The target is a type II toxin-antitoxin system HicB family antitoxin from a Dehalococcoidia bacterium.

Target sequence: MKTTMQKFTVILFPDEDGYTVMVPHYPEVTTWGQTPEEAFEMAQECLELVLEVHAETHRDQVLPGMDASHVVVGTIEAEVPDVLLNDVREHEAERERQKPEMERLKKLRQKEREREAMAVMAEGDC

Starting minibinder sequence: SLRELFRRLMAAAEESRLVRRQLEGNYEYLLRNGGSDEERNERYLRLIFERSTRLWERRRRRRRAR

Structure prediction before any mutation:
Amino acid sequence: MKTTMQKFTVILFPDEDGYTVMVPHYPEVTTWGQTPEEAFEMAQECLELVLEVHAETHRDQVLPGMDASHVVVGTIEAEVPDVLLNDVREHEAERERQKPEMERLKKLRQKEREREAMAVMAEGDC
Amino acid sequence: SLRELFRRLMAAAEESRLVRRQLEGNYEYLLRNGGSDEERNERYLRLIFERSTRLWERRRRRRRAR
Repeated sequence: MKTTMQKFTVILFPDEDGYTVMVPHYPEVTTWGQTPEEAFEMAQECLELVLEVHAETHRDQVLPGMDASHVVVGTIEAEVPDVLLNDVREHEAERERQKPEMERLKKLRQKEREREAMAVMAEGDC
Repeated sequence: SLRELFRRLMAAAEESRLVRRQLEGNYEYLLRNGGSDEERNERYLRLIFERSTRLWERRRRRRRAR
């Protein structure tokens, strides 16, 4: 199949497990990576497979060859009900009280990842 | 049906987070945008599963080779 390179905007959302990927023009691309570099690699690979499936199934949702300026990003102000802000403060306070146990669990997961790496070749670009 | 296919493919994806996320995102896409051609939608979802599985296997091999 002949191909032409096109640029797509990719947005990364940090979370507890790494970075969740969003491709604005292809919301069906749902992937993630532990580092920004891995997340961008996953975005490229998953988007390419989605586009190939679009072509094979005769989907007509191919974006016009858009450049990165097709997405506008900004900020807004909005009123937030105080009940929601109180819930956030309670969740943050609970996480701080549980932080010592979470650090212990984090160390245990690190040991598990090290054992997995010993059993399987370690990934270079996490 | 598309829903039954989705459930079967999610079960086949087992512990692969990559494959599960790709199935979920594309199933939701088909519910919003897939139209009424169920055979075409099911073919789409099978292809997503197959290619995501191959991607996951290639990444596993790269980790083992390093």

All structures and binding effects described here are predicted by computation, not measured in a laboratory.

The first variant mutates R to K at position 51, in the binder's third helix, where the arginine lies against target L49 and forms salt bridges with E52 and E56. The mutation is predicted to strengthen binding. K51 keeps those interactions and also rests against target E52 and V53, so the slimmer lysine probably fits better while supplying the same charge. This variant becomes the parent, the design on which further mutations are made.

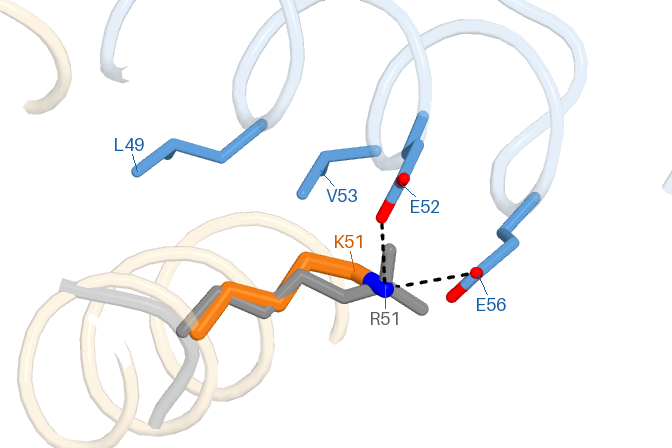
R to K at position 51 near target L49, E52, V53 and E56, with the old side chain gray, the new one orange and target residues blue. Each close-up shows one of several predicted models, with close polar atoms joined by dashes; a bond that most other predictions lack is treated as absent in the text.

Next come R to M at position 21, in the second helix, and N to D at position 41, in the third. Binder R21 leans on target T30 and W32, while N41 hydrogen-bonds to target R59. The variant is expected to be a stronger binder. M21 lies along target T30, T31 and W32, and D41 turns the hydrogen bond into a salt bridge, although binder G34 and R40 lose hydrogen bonds. A nonpolar chain beside tryptophan and an acid opposite arginine could each help. Both mutations are carried forward.

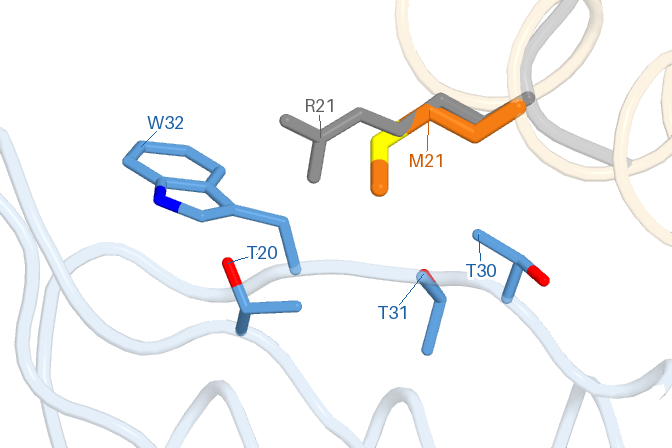
R to M at position 21, with target T30, T31 and W32.

The following variant combines Q to L at position 22 with Y to H at position 44. Binder Q22 touches target C46 and hydrogen-bonds to the T30 backbone. Y44 contacts target V53, H54, T57 and R59, with a hydrogen bond to H54. Together the mutations are predicted to be beneficial. L22 trades its hydrogen bond for nonpolar contact with target C46 and L49. The smaller H44 stays against V53 and hydrogen-bonds to target R59, while binder R40 regains a hydrogen bond to the target H58 backbone. Leucine plausibly suits this hydrophobic patch, though the credit cannot be divided. Both mutations join the parent.

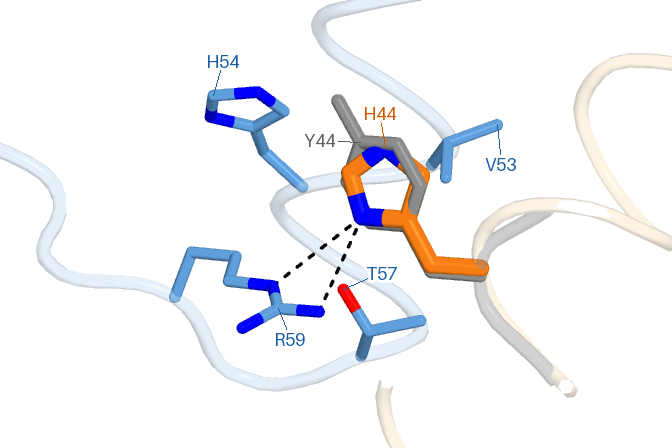
Y to H at position 44, with the old binder overlaid on the new pose near target V53, H54, T57 and R59.

L to Q at position 22 is then paired with R to F at position 59. Binder L22 sits against target C46 and L49. Binder R59, in the third helix, forms salt bridges with target E38, E41 and E45 and touches M42. This pair is predicted to weaken binding greatly. Q22 recovers its hydrogen bond to the target T30 backbone but leaves L49, and F59 contacts E38 and M42 without offering a charge. Binder R58 and R62 find new acidic partners, apparently without making up for the losses. The parent is kept.

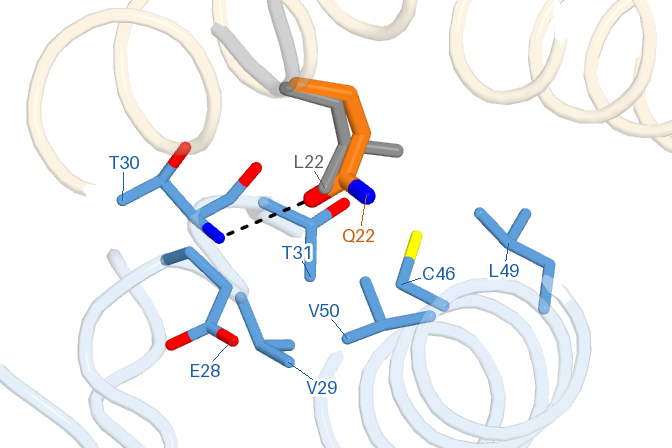
L to Q at position 22, with the old binder overlaid on the new pose near target T30, C46 and L49.

Another variant makes Y to Q at position 29 and R to Y at position 59. The ring of binder Y29 rests on target E28 and H54, and binder R59 faces the acidic cluster of E38, E41 and E45. A much weaker binder is expected. Q29 touches target P27 and E28 but no longer H54, while Y59 only hydrogen-bonds to E38. Losing either the aromatic contact or the charge pairing could be responsible, and neither mutation is retained.

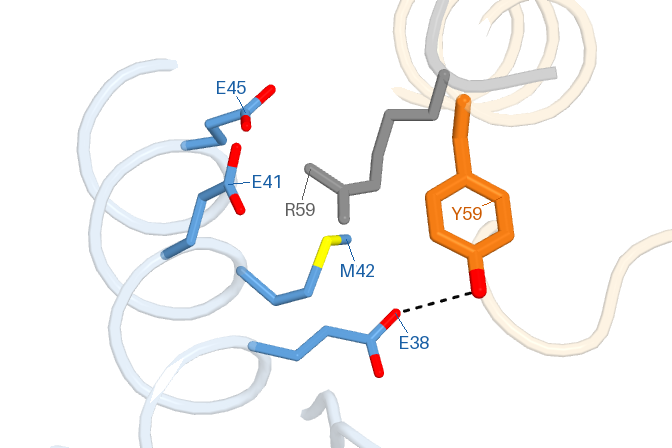
R to Y at position 59, with target E38, E41, M42 and E45.

In the second helix, L to E at position 18 accompanies N to Q at position 26. Binder L18 contacts target M42, and N26 lies against target E28, hydrogen-bonding to its backbone. The combination is predicted to be strongly deleterious. Q26 preserves the hydrogen bond and reaches target V50, while E18 lies against W32 and M42. Placing a carboxylate among nonpolar side chains is a likely cost, although the longer Q26 and the loosened contacts of binder R40 may contribute. The parent stays.

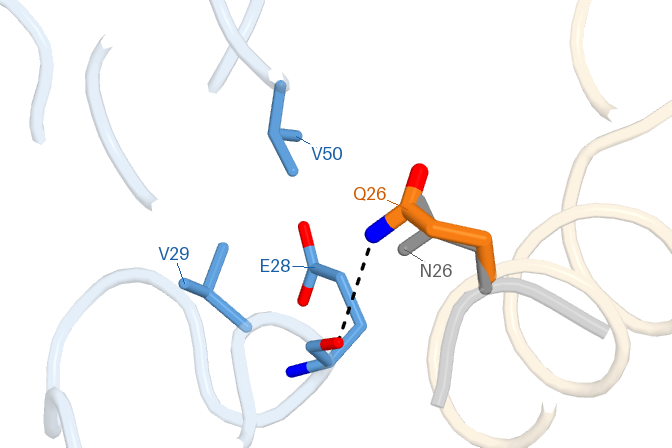
N to Q at position 26, with target E28, V29 and V50.

R to W at position 43 is tested alone. This binder arginine hydrogen-bonds to the backbone of target E56, near the end of a target helix. Predicted binding weakens sharply. W43 only grazes target E56 and T57, and binder R40 and K51 each lose some contact. The rigid ring probably cannot reach the backbone as the flexible arginine does, and it finds little to rest against instead. R43 is retained.

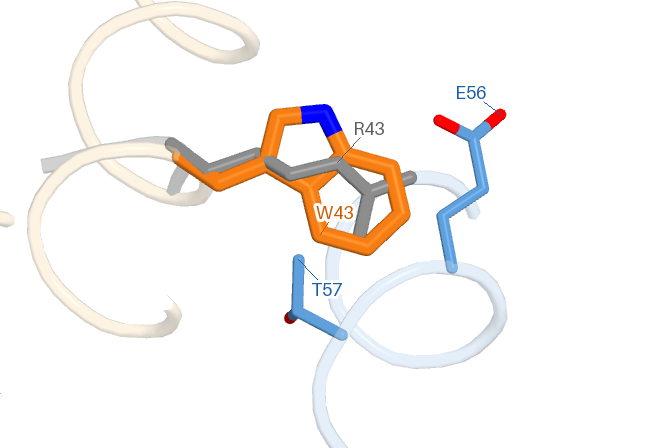
R to W at position 43, with target E56 and T57.

Another single mutation, L to T at position 22, replaces the leucine that meets target C46 and L49. The variant is expected to be a weaker binder. T22 makes only glancing contact with target E28, T30, C46 and L49. Threonine seems too short and polar to fill this site, which supports a role for leucine in the earlier gain. L22 stays.

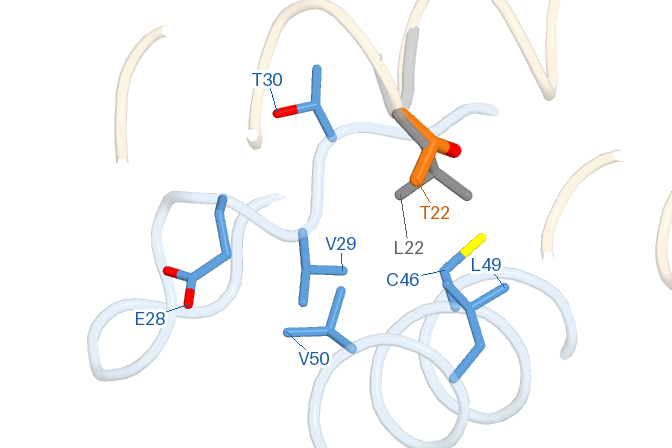
L to T at position 22, with target E28, T30, C46 and L49.

E to D at position 14 comes with K to I at position 51. Binder E14, in a loop, has no lasting contact with the target, whereas K51 pairs with target E52 and E56 and lies across L49 and V53. These mutations are predicted to weaken binding substantially. D14 remains out of contact, and I51 touches only target L49. Binder R43 picks up a salt bridge to E56, but M21 and L22 lose contacts. The missing charge and reach of lysine are the likelier cause, though this is not isolated. The variant is dropped.

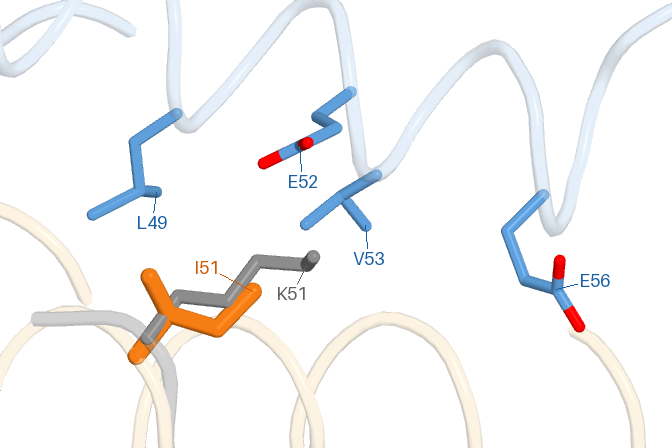
K to I at position 51, with target L49, E52, V53 and E56.

The next pair is E to N at position 14 and R to Y at position 59, changing the unengaged loop residue and the arginine that bridges target E38, E41 and E45. The predicted effect is deleterious. N14 still has no steady partner. Y59 hydrogen-bonds to target E38 and touches M42, and binder R63 gains a hydrogen bond to target Q34. These neutral interactions probably fall short of the lost salt bridges, and the parent is unchanged.

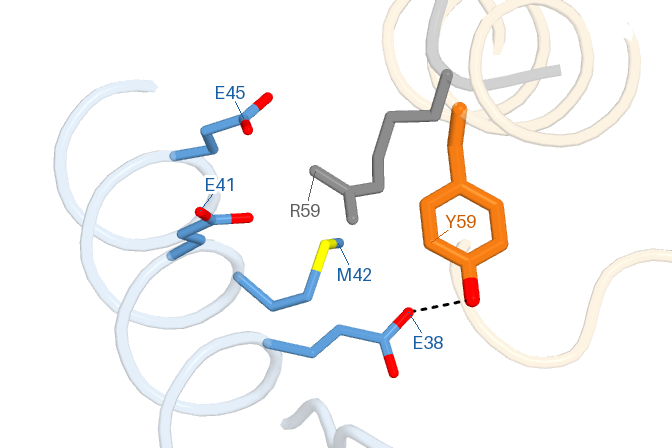
R to Y at position 59, with target E38, E41, M42 and E45.

G to K at position 25 is combined with R to F at position 59. Binder G25, in the second helix, scarcely meets target E28 and T30, while binder R59 engages the acidic cluster. Weaker binding is predicted. K25 now presses against target E28 and T30, and F59 against E38 and M42, without salt bridges. Binder M21 loses its backbone hydrogen bond to target T30, and L22 leaves C46 and L49. Crowding at position 25 may add to the cost of the missing charge at 59. Neither mutation is kept.

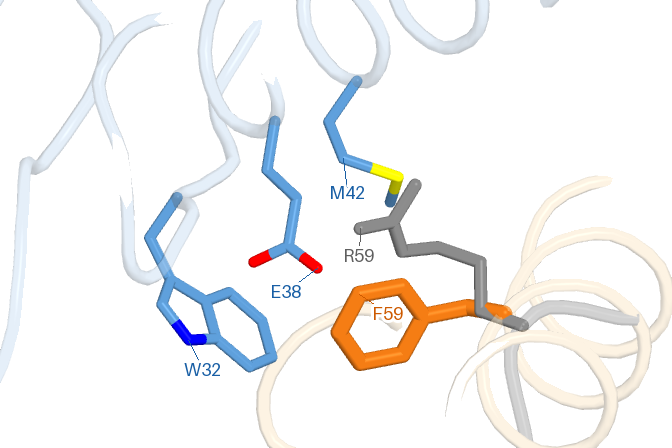
R to F at position 59, with the old binder overlaid on the new pose near target W32, E38 and M42.

In the third helix, R to T at position 40 is joined by K to N at position 51. Binder R40 hydrogen-bonds to the backbone of target T57 and H58, despite lying close to the like-charged target R59. K51 pairs with target E52 and E56. This variant is expected to be a weaker binder. T40 touches only target T57, and N51 only L49. Any relief of charge repulsion appears to be outweighed by the lost hydrogen bonds and salt bridges, so the parent remains.

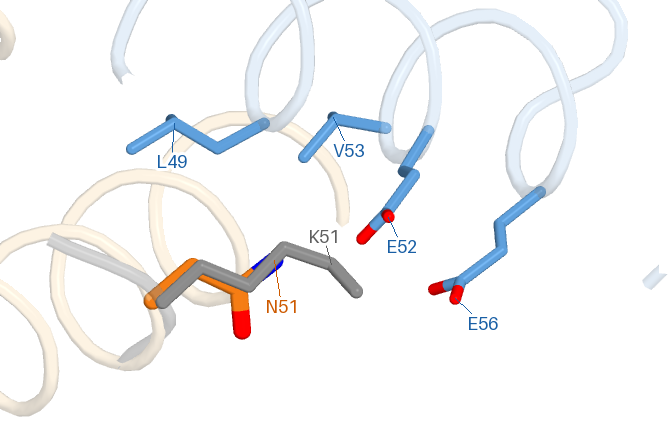
K to N at position 51, with target L49, E52, V53 and E56.

L to W at position 22 and L to M at position 47 replace binder leucines that contact target C46 and L49, and target V53, respectively. The pair is predicted to be highly deleterious. Yet W22 adds contact with target M42 and a hydrogen bond to T31, and M47 extends to E56 and T57, while binder R62 loses its salt bridge to E45. The contacts do not readily explain so large a decline, though tryptophan may be too bulky here. Both leucines are retained.

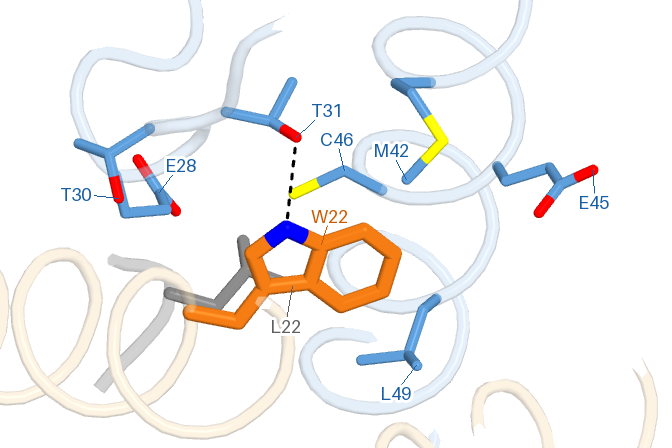
L to W at position 22, with target T31, M42, C46 and L49.

G to K at position 25 returns, now with L to F at position 55. The binder glycine lies just off target E28 and T30, and L55 rests on target E45 and L49. Binding is predicted to weaken markedly. K25 contacts target E28 and T30, and F55 touches M42 and E45 but not L49. Binder R17 and L18 lose their contacts with target W32 and M42, and M21 again loses its backbone hydrogen bond. That repeated loss suggests lysine displaces the second helix, although F55 may share the blame. The variant is set aside.

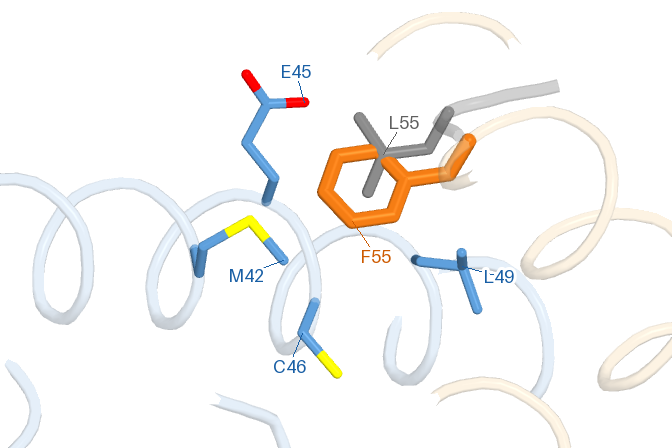
L to F at position 55, with target M42, E45, C46 and L49.

R to K at position 59 changes only the binder residue that bridges target E38, E41 and E45 and touches M42. The mutation is predicted to be neutral. K59 keeps target E41, E45 and M42, though its salt bridge to E38 and that of binder R62 to E45 disappear. Set beside the aromatic replacements, this suggests that positive charge matters more here than arginine's exact shape. The parent keeps its arginine.

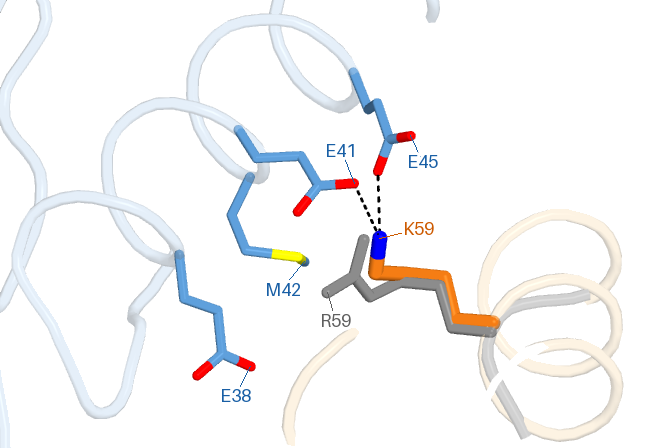
R to K at position 59, with target E38, E41, M42 and E45.

R to F at position 17 is tried with R to K at position 62. Binder R17 lies against target W32, and R62 forms a salt bridge with target E45. Predicted binding is about the same. F17 maintains contact with W32, K62 has no consistent partner, and the binder shifts its pose. Both positions may be tolerant, or the effects may cancel. Neither mutation is adopted.

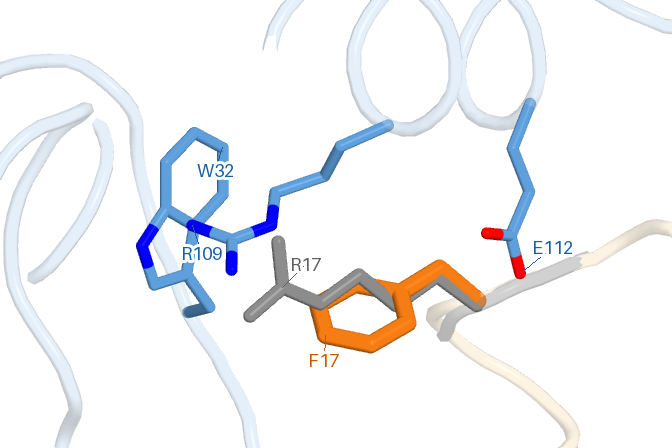
R to F at position 17, with the old binder overlaid on the new pose near target W32, R109 and E112.

A to L at position 11 alters a residue in the binder's first helix that has no stable contact with the target. The variant is expected to be neither a stronger nor a weaker binder. L11 also stays unengaged, so its added nonpolar surface presumably has nothing to act on. A11 remains.

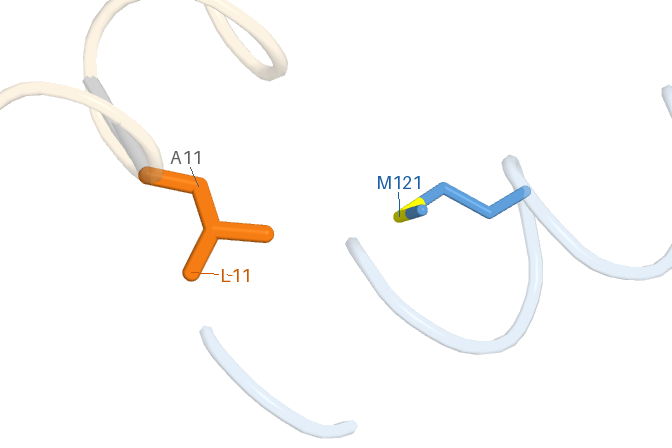
A to L at position 11, with target M121.

R to Y at position 63 replaces an arginine near the binder's C-terminus that only brushes target E38. This is predicted to be neutral. Y63 makes no persistent contact, suggesting that the position lies beyond the useful interface. The parent is kept.

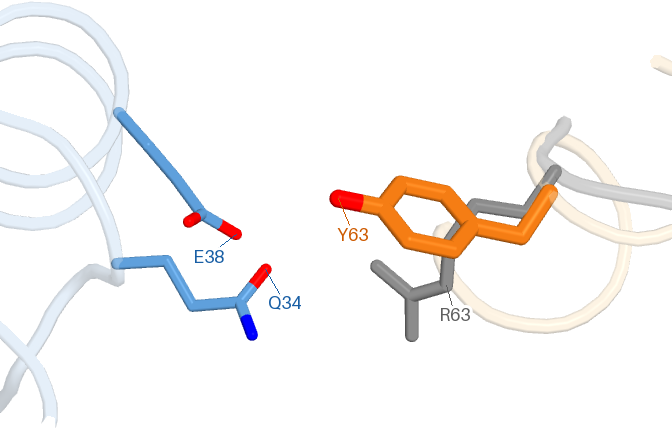
R to Y at position 63, with target Q34 and E38.

The best design overall carries R to M at position 21, Q to L at position 22, N to D at position 41, Y to H at position 44 and R to K at position 51. It is expected to be a much stronger binder than the starting design, and its interface is modelled with confidence.

Final sequence: SLRELFRRLMAAAEESRLVRMLLEGNYEYLLRNGGSDEERDERHLRLIFEKSTRLWERRRRRRRAR

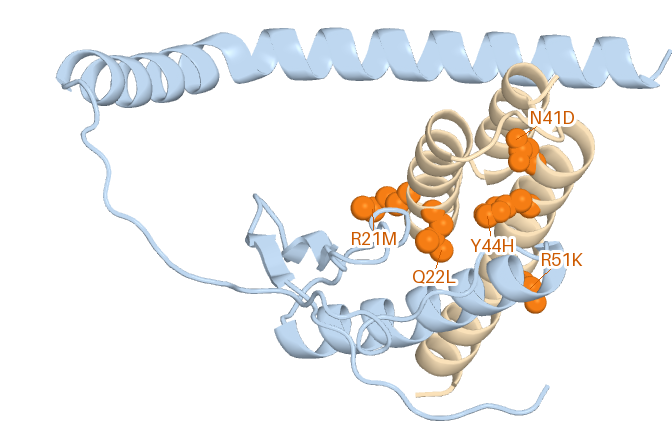
The final complex, with the target pale blue, the binder pale orange and the side chains that differ from the start as orange spheres.

Against this target, the predictions favor a nonpolar core bordered by long, positively charged side chains, supplied by the binder's second and third helices. Binder position 22 does best with leucine against target C46 and L49. Binder L18, M21, L47, I48 and L55 extend the nonpolar contact across target W32, M42, L49, V50 and V53, although none is tested alone.

Among the charged positions, binder 51 favors lysine beside target E52 and E56, and binder 59 accepts arginine or lysine opposite the target's E38, E41 and E45. Binder R43, and probably R40, serve as hydrogen-bond donors to the target backbone from E56 to H58. Binder D41 and H44 complement target R59, though each arrives alongside another mutation.

The predictions argue against a short polar residue at binder position 22 and tryptophan at 43. With less certainty, because the evidence comes from paired mutations, they also disfavor uncharged residues at 51 or 59, an acid at 18, glutamine at 29, and added bulk at 22, 25 or 55. The mutations tried at binder positions 11, 17, 62 and 63 offer no predicted gain.